The target is diaminopropionate ammonia-lyase.

Its sequence is: MSSSEVFNWKLSDYIFNKNYNFNRQKILDVCGEETIDDANKVISGWENYKPTPLLNFEKLSKTLKLKNIFYKDESQRFHLKSFKALGGAYAVEKVTKGNKDITISTATAGNHGRSVAWGSQRLGLNCKIFISEYVSEARAVEMRKLDADVIRVKGNYEKSLEACINESKANGWKIVQDVAWENYETVPKLTMAGYSMMIKEISTQTDQYITHVFLQAGVGGMASGAIAGIAKYFKRIPKIIIVEPENADCVLKSIDKGTLQKVDIKKESIMGGMSCGEVSLVPWKILKESVNCCTSVPDDNVAKTVAMLNNKYFCNEIIIGGECSTPGIISLISTCENNVVKKKLEINEKSNILIIGCEGDADEELYMNLLSKGSNQLSK

Our starting minibinder is: MEYLLFDKENGRYYIFARLEDLRRFVRERFPGTREELIGDKERYSYHYIYRNGEAILVMLIRPPDYRR

Computed backbone of the complex, before any changes:
Amino acid sequence: MSSSEVFNWKLSDYIFNKNYNFNRQKILDVCGEETIDDANKVISGWENYKPTPLLNFEKLSKTLKLKNIFYKDESQRFHLKSFKALGGAYAVEKVTKGNKDITISTATAGNHGRSVAWGSQRLGLNCKIFISEYVSEARAVEMRKLDADVIRVKGNYEKSLEACINESKANGWKIVQDVAWENYETVPKLTMAGYSMMIKEISTQTDQYITHVFLQAGVGGMASGAIAGIAKYFKRIPKIIIVEPENADCVLKSIDKGTLQKVDIKKESIMGGMSCGEVSLVPWKILKESVNCCTSVPDDNVAKTVAMLNNKYFCNEIIIGGECSTPGIISLISTCENNVVKKKLEINEKSNILIIGCEGDADEELYMNLLSKGSNQLSK
Amino acid sequence: MEYLLFDKENGRYYIFARLEDLRRFVRERFPGTREELIGDKERYSYHYIYRNGEAILVMLIRPPDYRR
Repeated sequence: MSSSEVFNWKLSDYIFNKNYNFNRQKILDVCGEETIDDANKVISGWENYKPTPLLNFEKLSKTLKLKNIFYKDESQRFHLKSFKALGGAYAVEKVTKGNKDITISTATAGNHGRSVAWGSQRLGLNCKIFISEYVSEARAVEMRKLDADVIRVKGNYEKSLEACINESKANGWKIVQDVAWENYETVPKLTMAGYSMMIKEISTQTDQYITHVFLQAGVGGMASGAIAGIAKYFKRIPKIIIVEPENADCVLKSIDKGTLQKVDIKKESIMGGMSCGEVSLVPWKILKESVNCCTSVPDDNVAKTVAMLNNKYFCNEIIIGGECSTPGIISLISTCENNVVKKKLEINEKSNILIIGCEGDADEELYMNLLSKGSNQLSK
Repeated sequence: MEYLLFDKENGRYYIFARLEDLRRFVRERFPGTREELIGDKERYSYHYIYRNGEAILVMLIRPPDYRR
């Protein structure tokens, strides 16, 4: 059988972590095991909480000659269509500690802001969301529907963050941001603890030994939160593969060197939530010794994968997976075409793969453009 | 070949090979609506379709490659 007639996809880069040393307790200590336990208790008690689906990509696993490919569908998380709901909303609840007089603030262009807005709405809190002038009105409208006051700032993301910090300081607002910086690590740890719920849910949705996990990364928050969940909830440790855009591969570069490396992004990835030049400080503490392999992938196959998800190519379900839900699939397929990587990772017919479908169609225009483009590519 | 319609009320995406088929679908299923161009991009245009001032459908039009 020739997979080249269906795919012919290639990794842009890959490295194996020479400092690999998976240590459950060391990993759990980064966020605090008590915090991970609290996230489970708190989030599972939220109104309308339910596990998101764990789908089995039976068609793809047959094509690639693997045992199972599991896909965690976070497009169905709390009407927010993103895993980020687990982090931002949990962080809001923990920093307010029942005090309804607190105003919450954040600077964001996407799913984190919606999570913070929703978390604030749940608790009856005032919420201020700072966005750059370049953020779509559709995203702003979704945040206003969650009762947030959306403040549009002239300039780029950095300018919106500056305004958020300055106004929050001047008005006594509590910043809830999902990226760590010097002296701002507690809230990012809370978001990572929230993300570990994905793995808690998976651990109850299948009895299979998950042999390989593909985790997409921007600044590393989702990937590190998932690894914390693996350390807590999985009986057997899988091989862990990071996936990044080829133009924004800061985790790959940092693990290759053994120290944090900044990447100068010359061309932004269409996977915007992953187009990041620097690993966040807290995620790095987990990632540096906990991942087996880092891979990077080109943007070329993102649209096609969006369309394949929507058109039942992988299973009998229609899946609305956004651009950042695609890289794990792309890296898996590309890895199966690379005999060196496939062999070293021991990917074979007994392998049970886990992929995280981290988002849905929260950016309608982008999703529709990608679906249209990908559908056209599939018809050729 | 790349004409998309998104129904905001039921979350469904529809793909049409021809623009006239998409417009007929809208006329038949959603009578009395008005279309407005929201954005004209290099490779596609993006439209809202309104009922009583509320956007209920989203439309993406990608013209044939040979015309671009």

Every structure and binding outcome here is a computer prediction, not a measurement.

The first variant changes the binder's F to W at position 6 and S to T at position 45. F6, on strand 1, rests against the target's E364 and M368, while S45, on strand 4, makes no lasting contact. The pair ranks worse, so the start remains our incumbent, the best design so far. With no reliable placement for this variant, we cannot say which substitution is responsible.

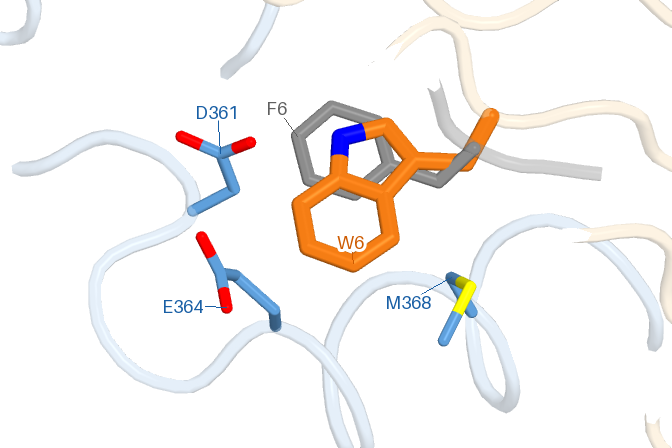
F to W at position 6 near target D361, E364 and M368, with the old side chain gray, the new one orange and target residues blue. In every panel, a dashed line is a polar contact in that particular model; some don't hold up in repeat predictions, and the text doesn't count them.

Next come Y to L at position 13 and G to E at position 39. Y13, on strand 2, touches target I320, Y367, M368 and L371 and hydrogen-bonds to D361; G39, on strand 3, has no regular partner. Predicted affinity is far higher, and this becomes the incumbent. L13 lies against target M368, L371 and S372, and E39 grazes S136, E137 and A138. The binder shifts, bringing its F6 onto target D361 and Y367. The smaller leucine may allow a better seating, though either substitution could contribute.

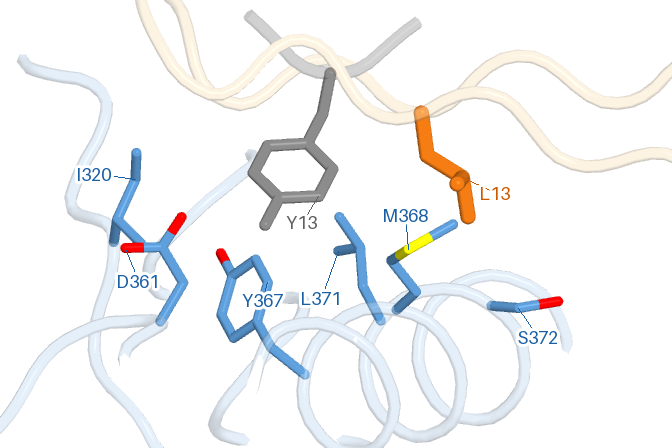
Y to L at position 13, with target I320, D361, Y367, M368, L371 and S372.

Now take I to N at position 38, where the strand 3 isoleucine leans on target E137 and A138. The variant ranks worse. Asparagine loses those contacts and the binder moves, suggesting that nonpolar packing here helps hold it in place.

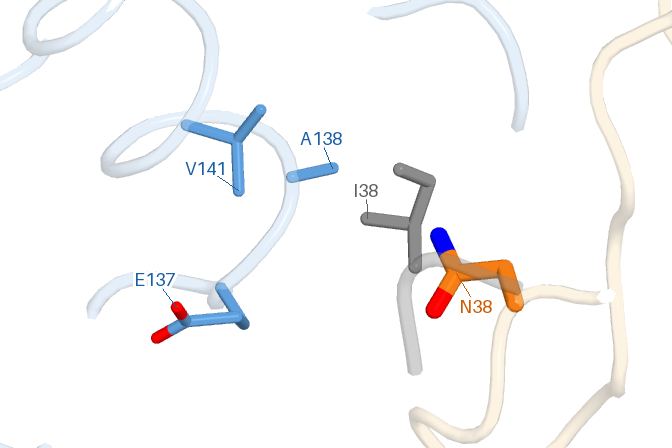
I to N at position 38, near target E137, A138 and V141.

In the binder's tail we have R to F at position 67, replacing an arginine with no settled contact. This is predicted to be advantageous, and we keep it. The ring meets target I270, L366, N369, L370 and K373, probably covering a largely hydrophobic patch that suits a charged side chain poorly.

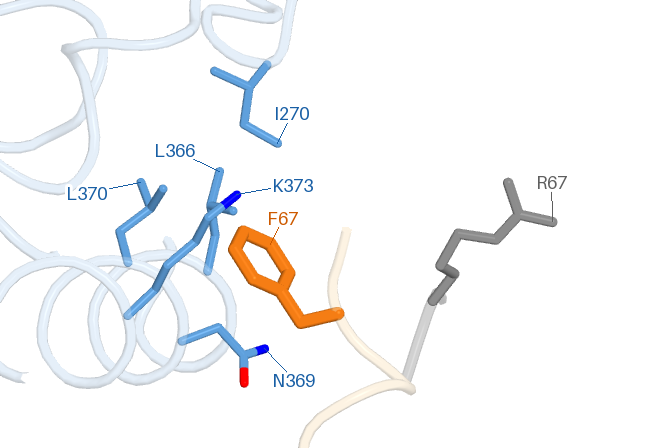
R to F at position 67, with the old binder overlaid on the new pose beside target I270, L366, N369, L370 and K373.

Nearby, P to E at position 63 alters a loop residue that does not engage the target. The ranking is about the same, and proline stays. Glutamate finds no partner either, which may explain the indifference.

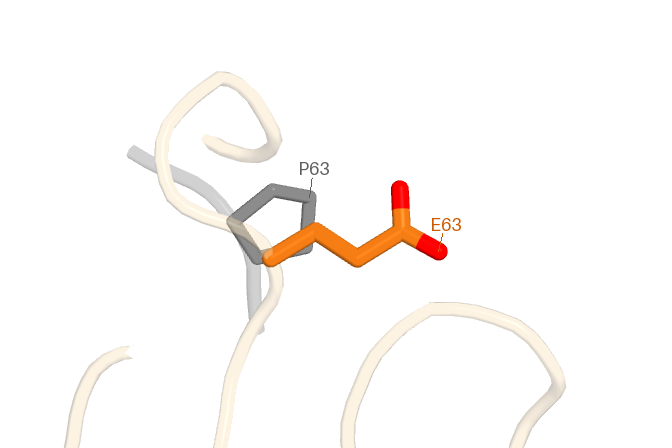
P to E at position 63, with no target residue near enough to draw.

What about E to D at position 39, where glutamate brushes target S136, E137 and A138? Predicted affinity is lower. Aspartate retains only a faint contact with E137. Since the charge is unchanged, its shorter reach is the likely cause.

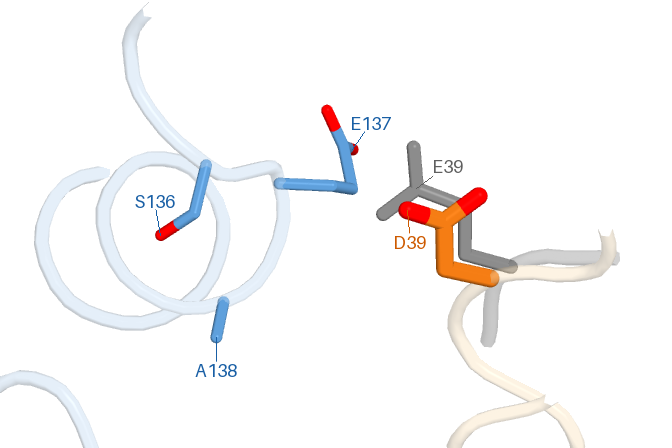
E to D at position 39, beside target S136, E137 and A138.

The next variant combines R to L at position 62 with F to V at position 67. R62, on strand 5, hydrogen-bonds to target N369, and F67 covers the patch around target L366 and L370. Together they are predicted to be damaging. Leucine touches N369 without the hydrogen bond, and valine only skims target K373. Either loss could account for the result.

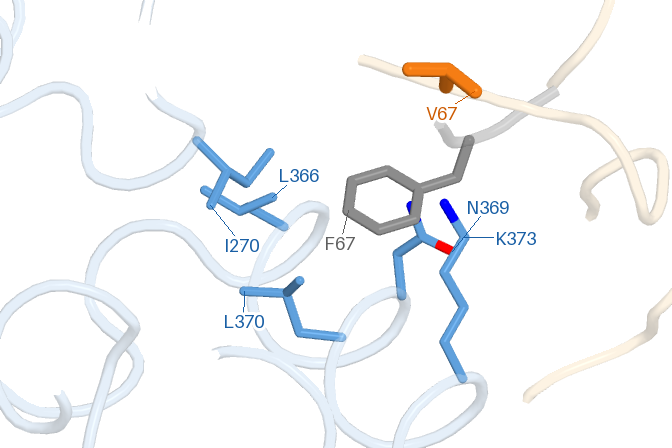
F to V at position 67, with target I270, L366, N369, L370 and K373.

Consider K to I at position 8 with V to I at position 58. The loop residue K8 forms a salt bridge with target E364, while V58, on strand 5, sits against E364 and M368. This ranks far worse, and no dependable bound arrangement emerges. Isoleucine cannot make the salt bridge, and extra bulk at 58 might crowd the target helix, but we cannot separate these effects.

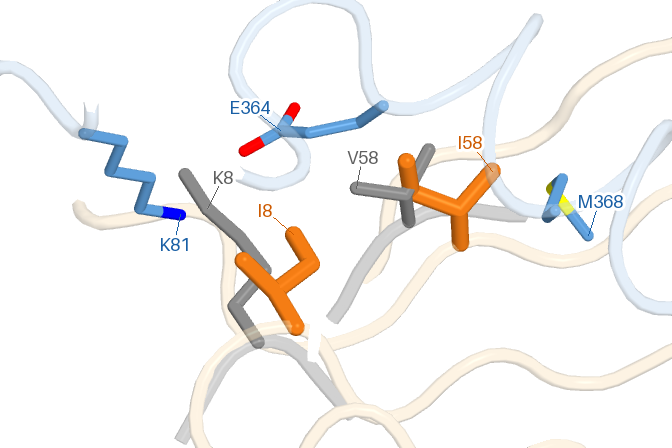
K to I at position 8 and V to I at position 58, near target K81, E364 and M368.

Another pair is F to N at position 6 and L to Y at position 60. F6 contacts target D361, Y367 and M368; L60, on strand 5, contacts E365 and M368. Predicted affinity is far lower, and the binder's placement is uncertain. Both substitutions put polar groups where nonpolar side chains flanked the target's methionine, which plausibly disrupts packing there.

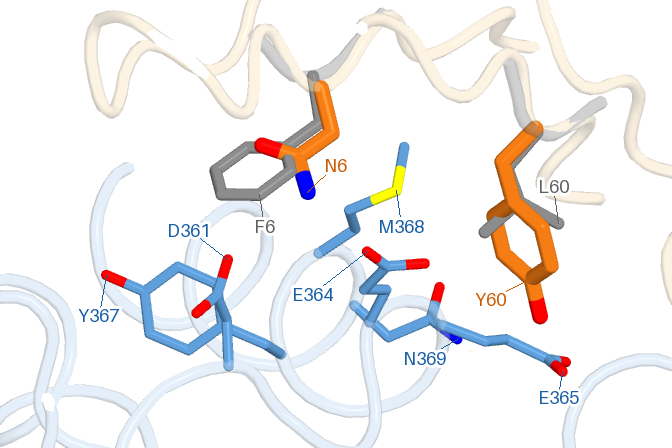
F to N at position 6 and L to Y at position 60, overlaid on the earlier pose near target D361, E365, Y367 and M368.

We turn to N to W at position 10 and Y to L at position 48. N10, in a loop, lightly touches target I318, and Y48, on strand 4, hydrogen-bonds to target E364. The variant ranks worse. Tryptophan finds no stable contact, while leucine gives up the hydrogen bond and just reaches target V141. Losing the tyrosine may matter, but so may the bulk added to the loop.

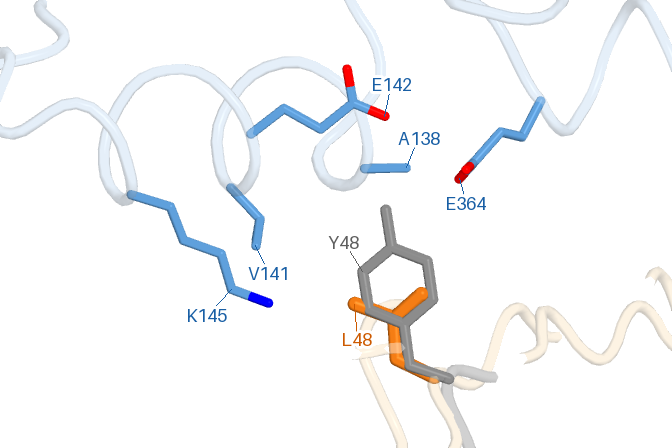
Y to L at position 48, with target A138, V141, E142, K145 and E364.

Now we try F to W at position 6 alone, replacing the ring that lies on target D361, Y367 and M368. It ranks better and joins the incumbent. Tryptophan keeps those contacts, extends to target I320 and L371, and hydrogen-bonds to D361. Notice that these are the very contacts the binder's Y13 once made. Perhaps the two large rings competed for this space in the first variant, although that design also differed at positions 39, 45 and 67.

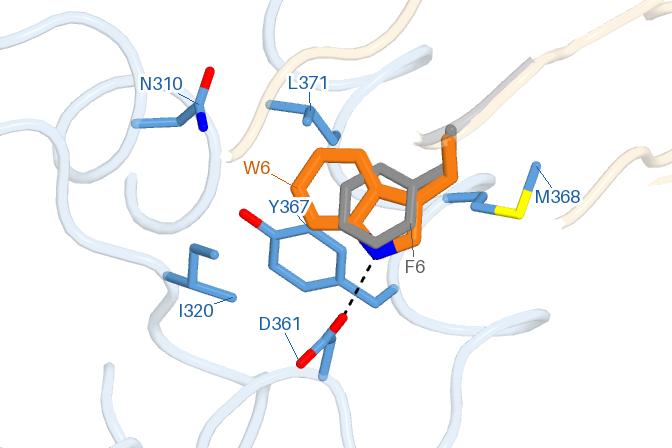
F to W at position 6, among target N310, I320, D361, Y367, M368 and L371.

At the binder's C terminus, R to Q at position 68 replaces an arginine that grazes target K373. The substitution is predicted to be tolerated, leaving the ranking level and the incumbent in place. Glutamine makes the same glancing contact, so the charge seems unimportant.

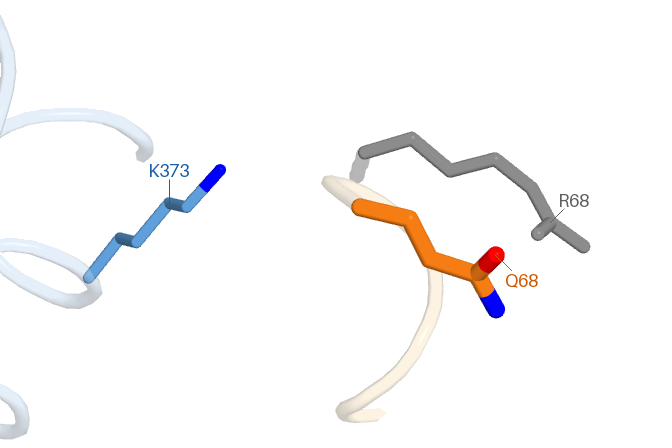
R to Q at position 68, beside target K373.

On strand 4 we have Y to L at position 46. The tyrosine rests on target A138 and E365 and hydrogen-bonds to E364. Predicted affinity is higher, so leucine is carried forward. It keeps only the E365 contact, but binder E39 gains a hydrogen bond to the backbone of target A138, binder R62 gains one to S372, and binder Y48 settles against E364. Some packing is lost elsewhere, yet the smaller side chain may let its neighbours fit better.

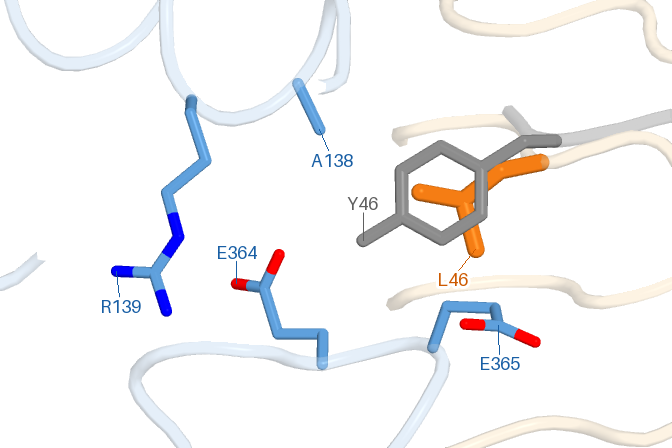
Y to L at position 46, near target A138, R139, E364 and E365.

Back in the tail, R to K at position 68 again changes the residue that skims target K373. The ranking hardly moves, and arginine stays. Lysine holds no contact, and binder F67 slips off target I270, L366 and L370. The contacts do not explain why that costs so little.

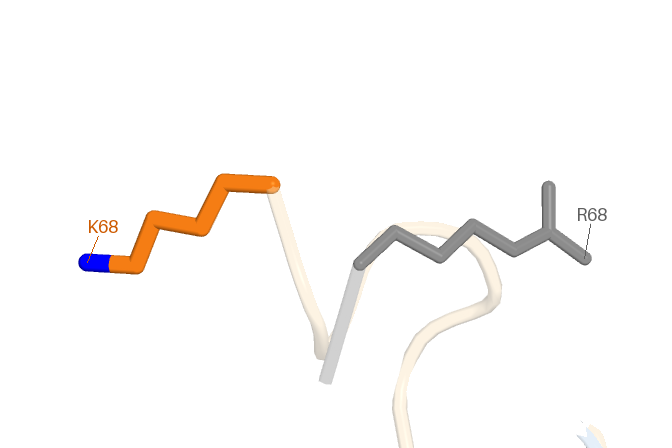
R to K at position 68, with no target residue within drawing range.

Next is E to F at position 54, on strand 5, where glutamate has only a marginal contact with target K145. This is predicted to be severely damaging, and the complex cannot be modelled with confidence. A negative charge near that lysine may help, but so light a contact does not account for so large a drop.

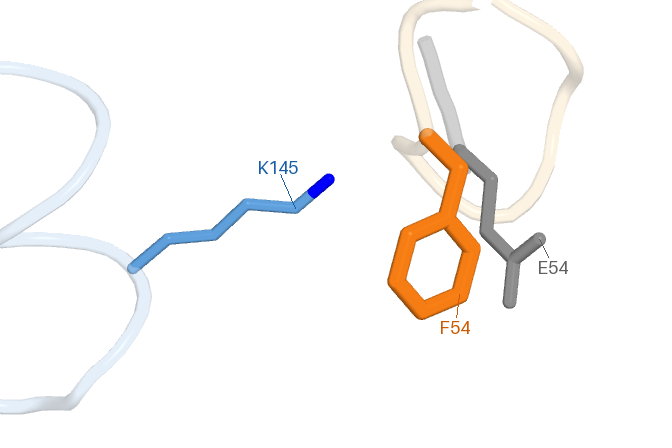
E to F at position 54, overlaid on the earlier pose beside target K145.

Then we have N to G at position 10 with Y to F at position 48. N10 brushes target I318, while Y48 both lies against and hydrogen-bonds to target E364. Predicted affinity is essentially unchanged, so neither is kept. Glycine still grazes I318, and phenylalanine contacts target A138, V141 and E364. The ring's wider packing may offset the missing hydroxyl, though the paired substitution leaves that uncertain.

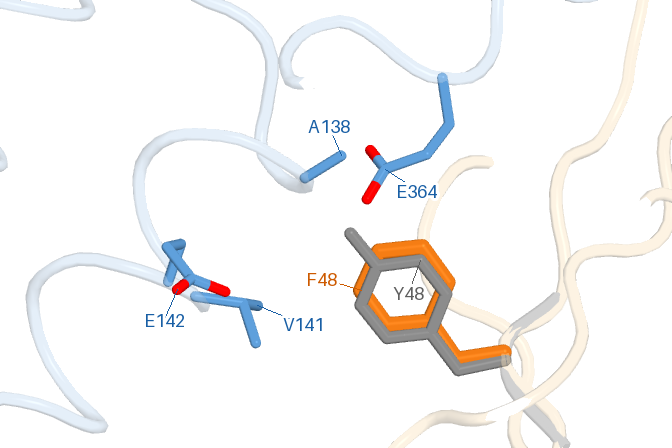
Y to F at position 48, with target A138, V141, E142 and E364.

The best design overall carries W6, L13, E39, L46 and F67, and ranks far better than the start.

Its sequence is: MEYLLWDKENGRLYIFARLEDLRRFVRERFPGTREELIEDKERYSLHYIYRNGEAILVMLIRPPDYFR

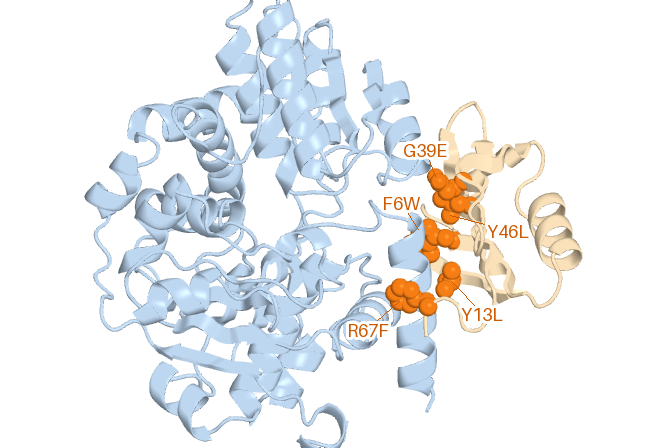
The whole final complex, with the target pale blue, the binder pale orange and side chains that differ from the start as orange spheres.

So what does this target want? The predictions favor nonpolar cover around its M368, supplied by binder W6, L13, V58 and L60. Tryptophan suits position 6 when the smaller leucine occupies 13, combining broad packing with a hydrogen bond to target D361. They also favor leucine over tyrosine at 46, isoleucine at 38 against target A138, and an aromatic ring at 67 over target L366 and L370.

Around that core, the favored binder has K8 and Y48 facing target E364, R62 hydrogen-bonding to target N369 and S372, and a glutamate at 39 long enough to reach the target backbone at E137 and A138. Binder positions 63 and 68 appear forgiving. The predictions argue against asparagine at 38, aspartate at 39 and phenylalanine at 54. On the less certain evidence of paired substitutions, they also discourage making the M368 contacts polar, removing the salt bridge at 8, or trading the rings at 48 and 67 for smaller aliphatic side chains.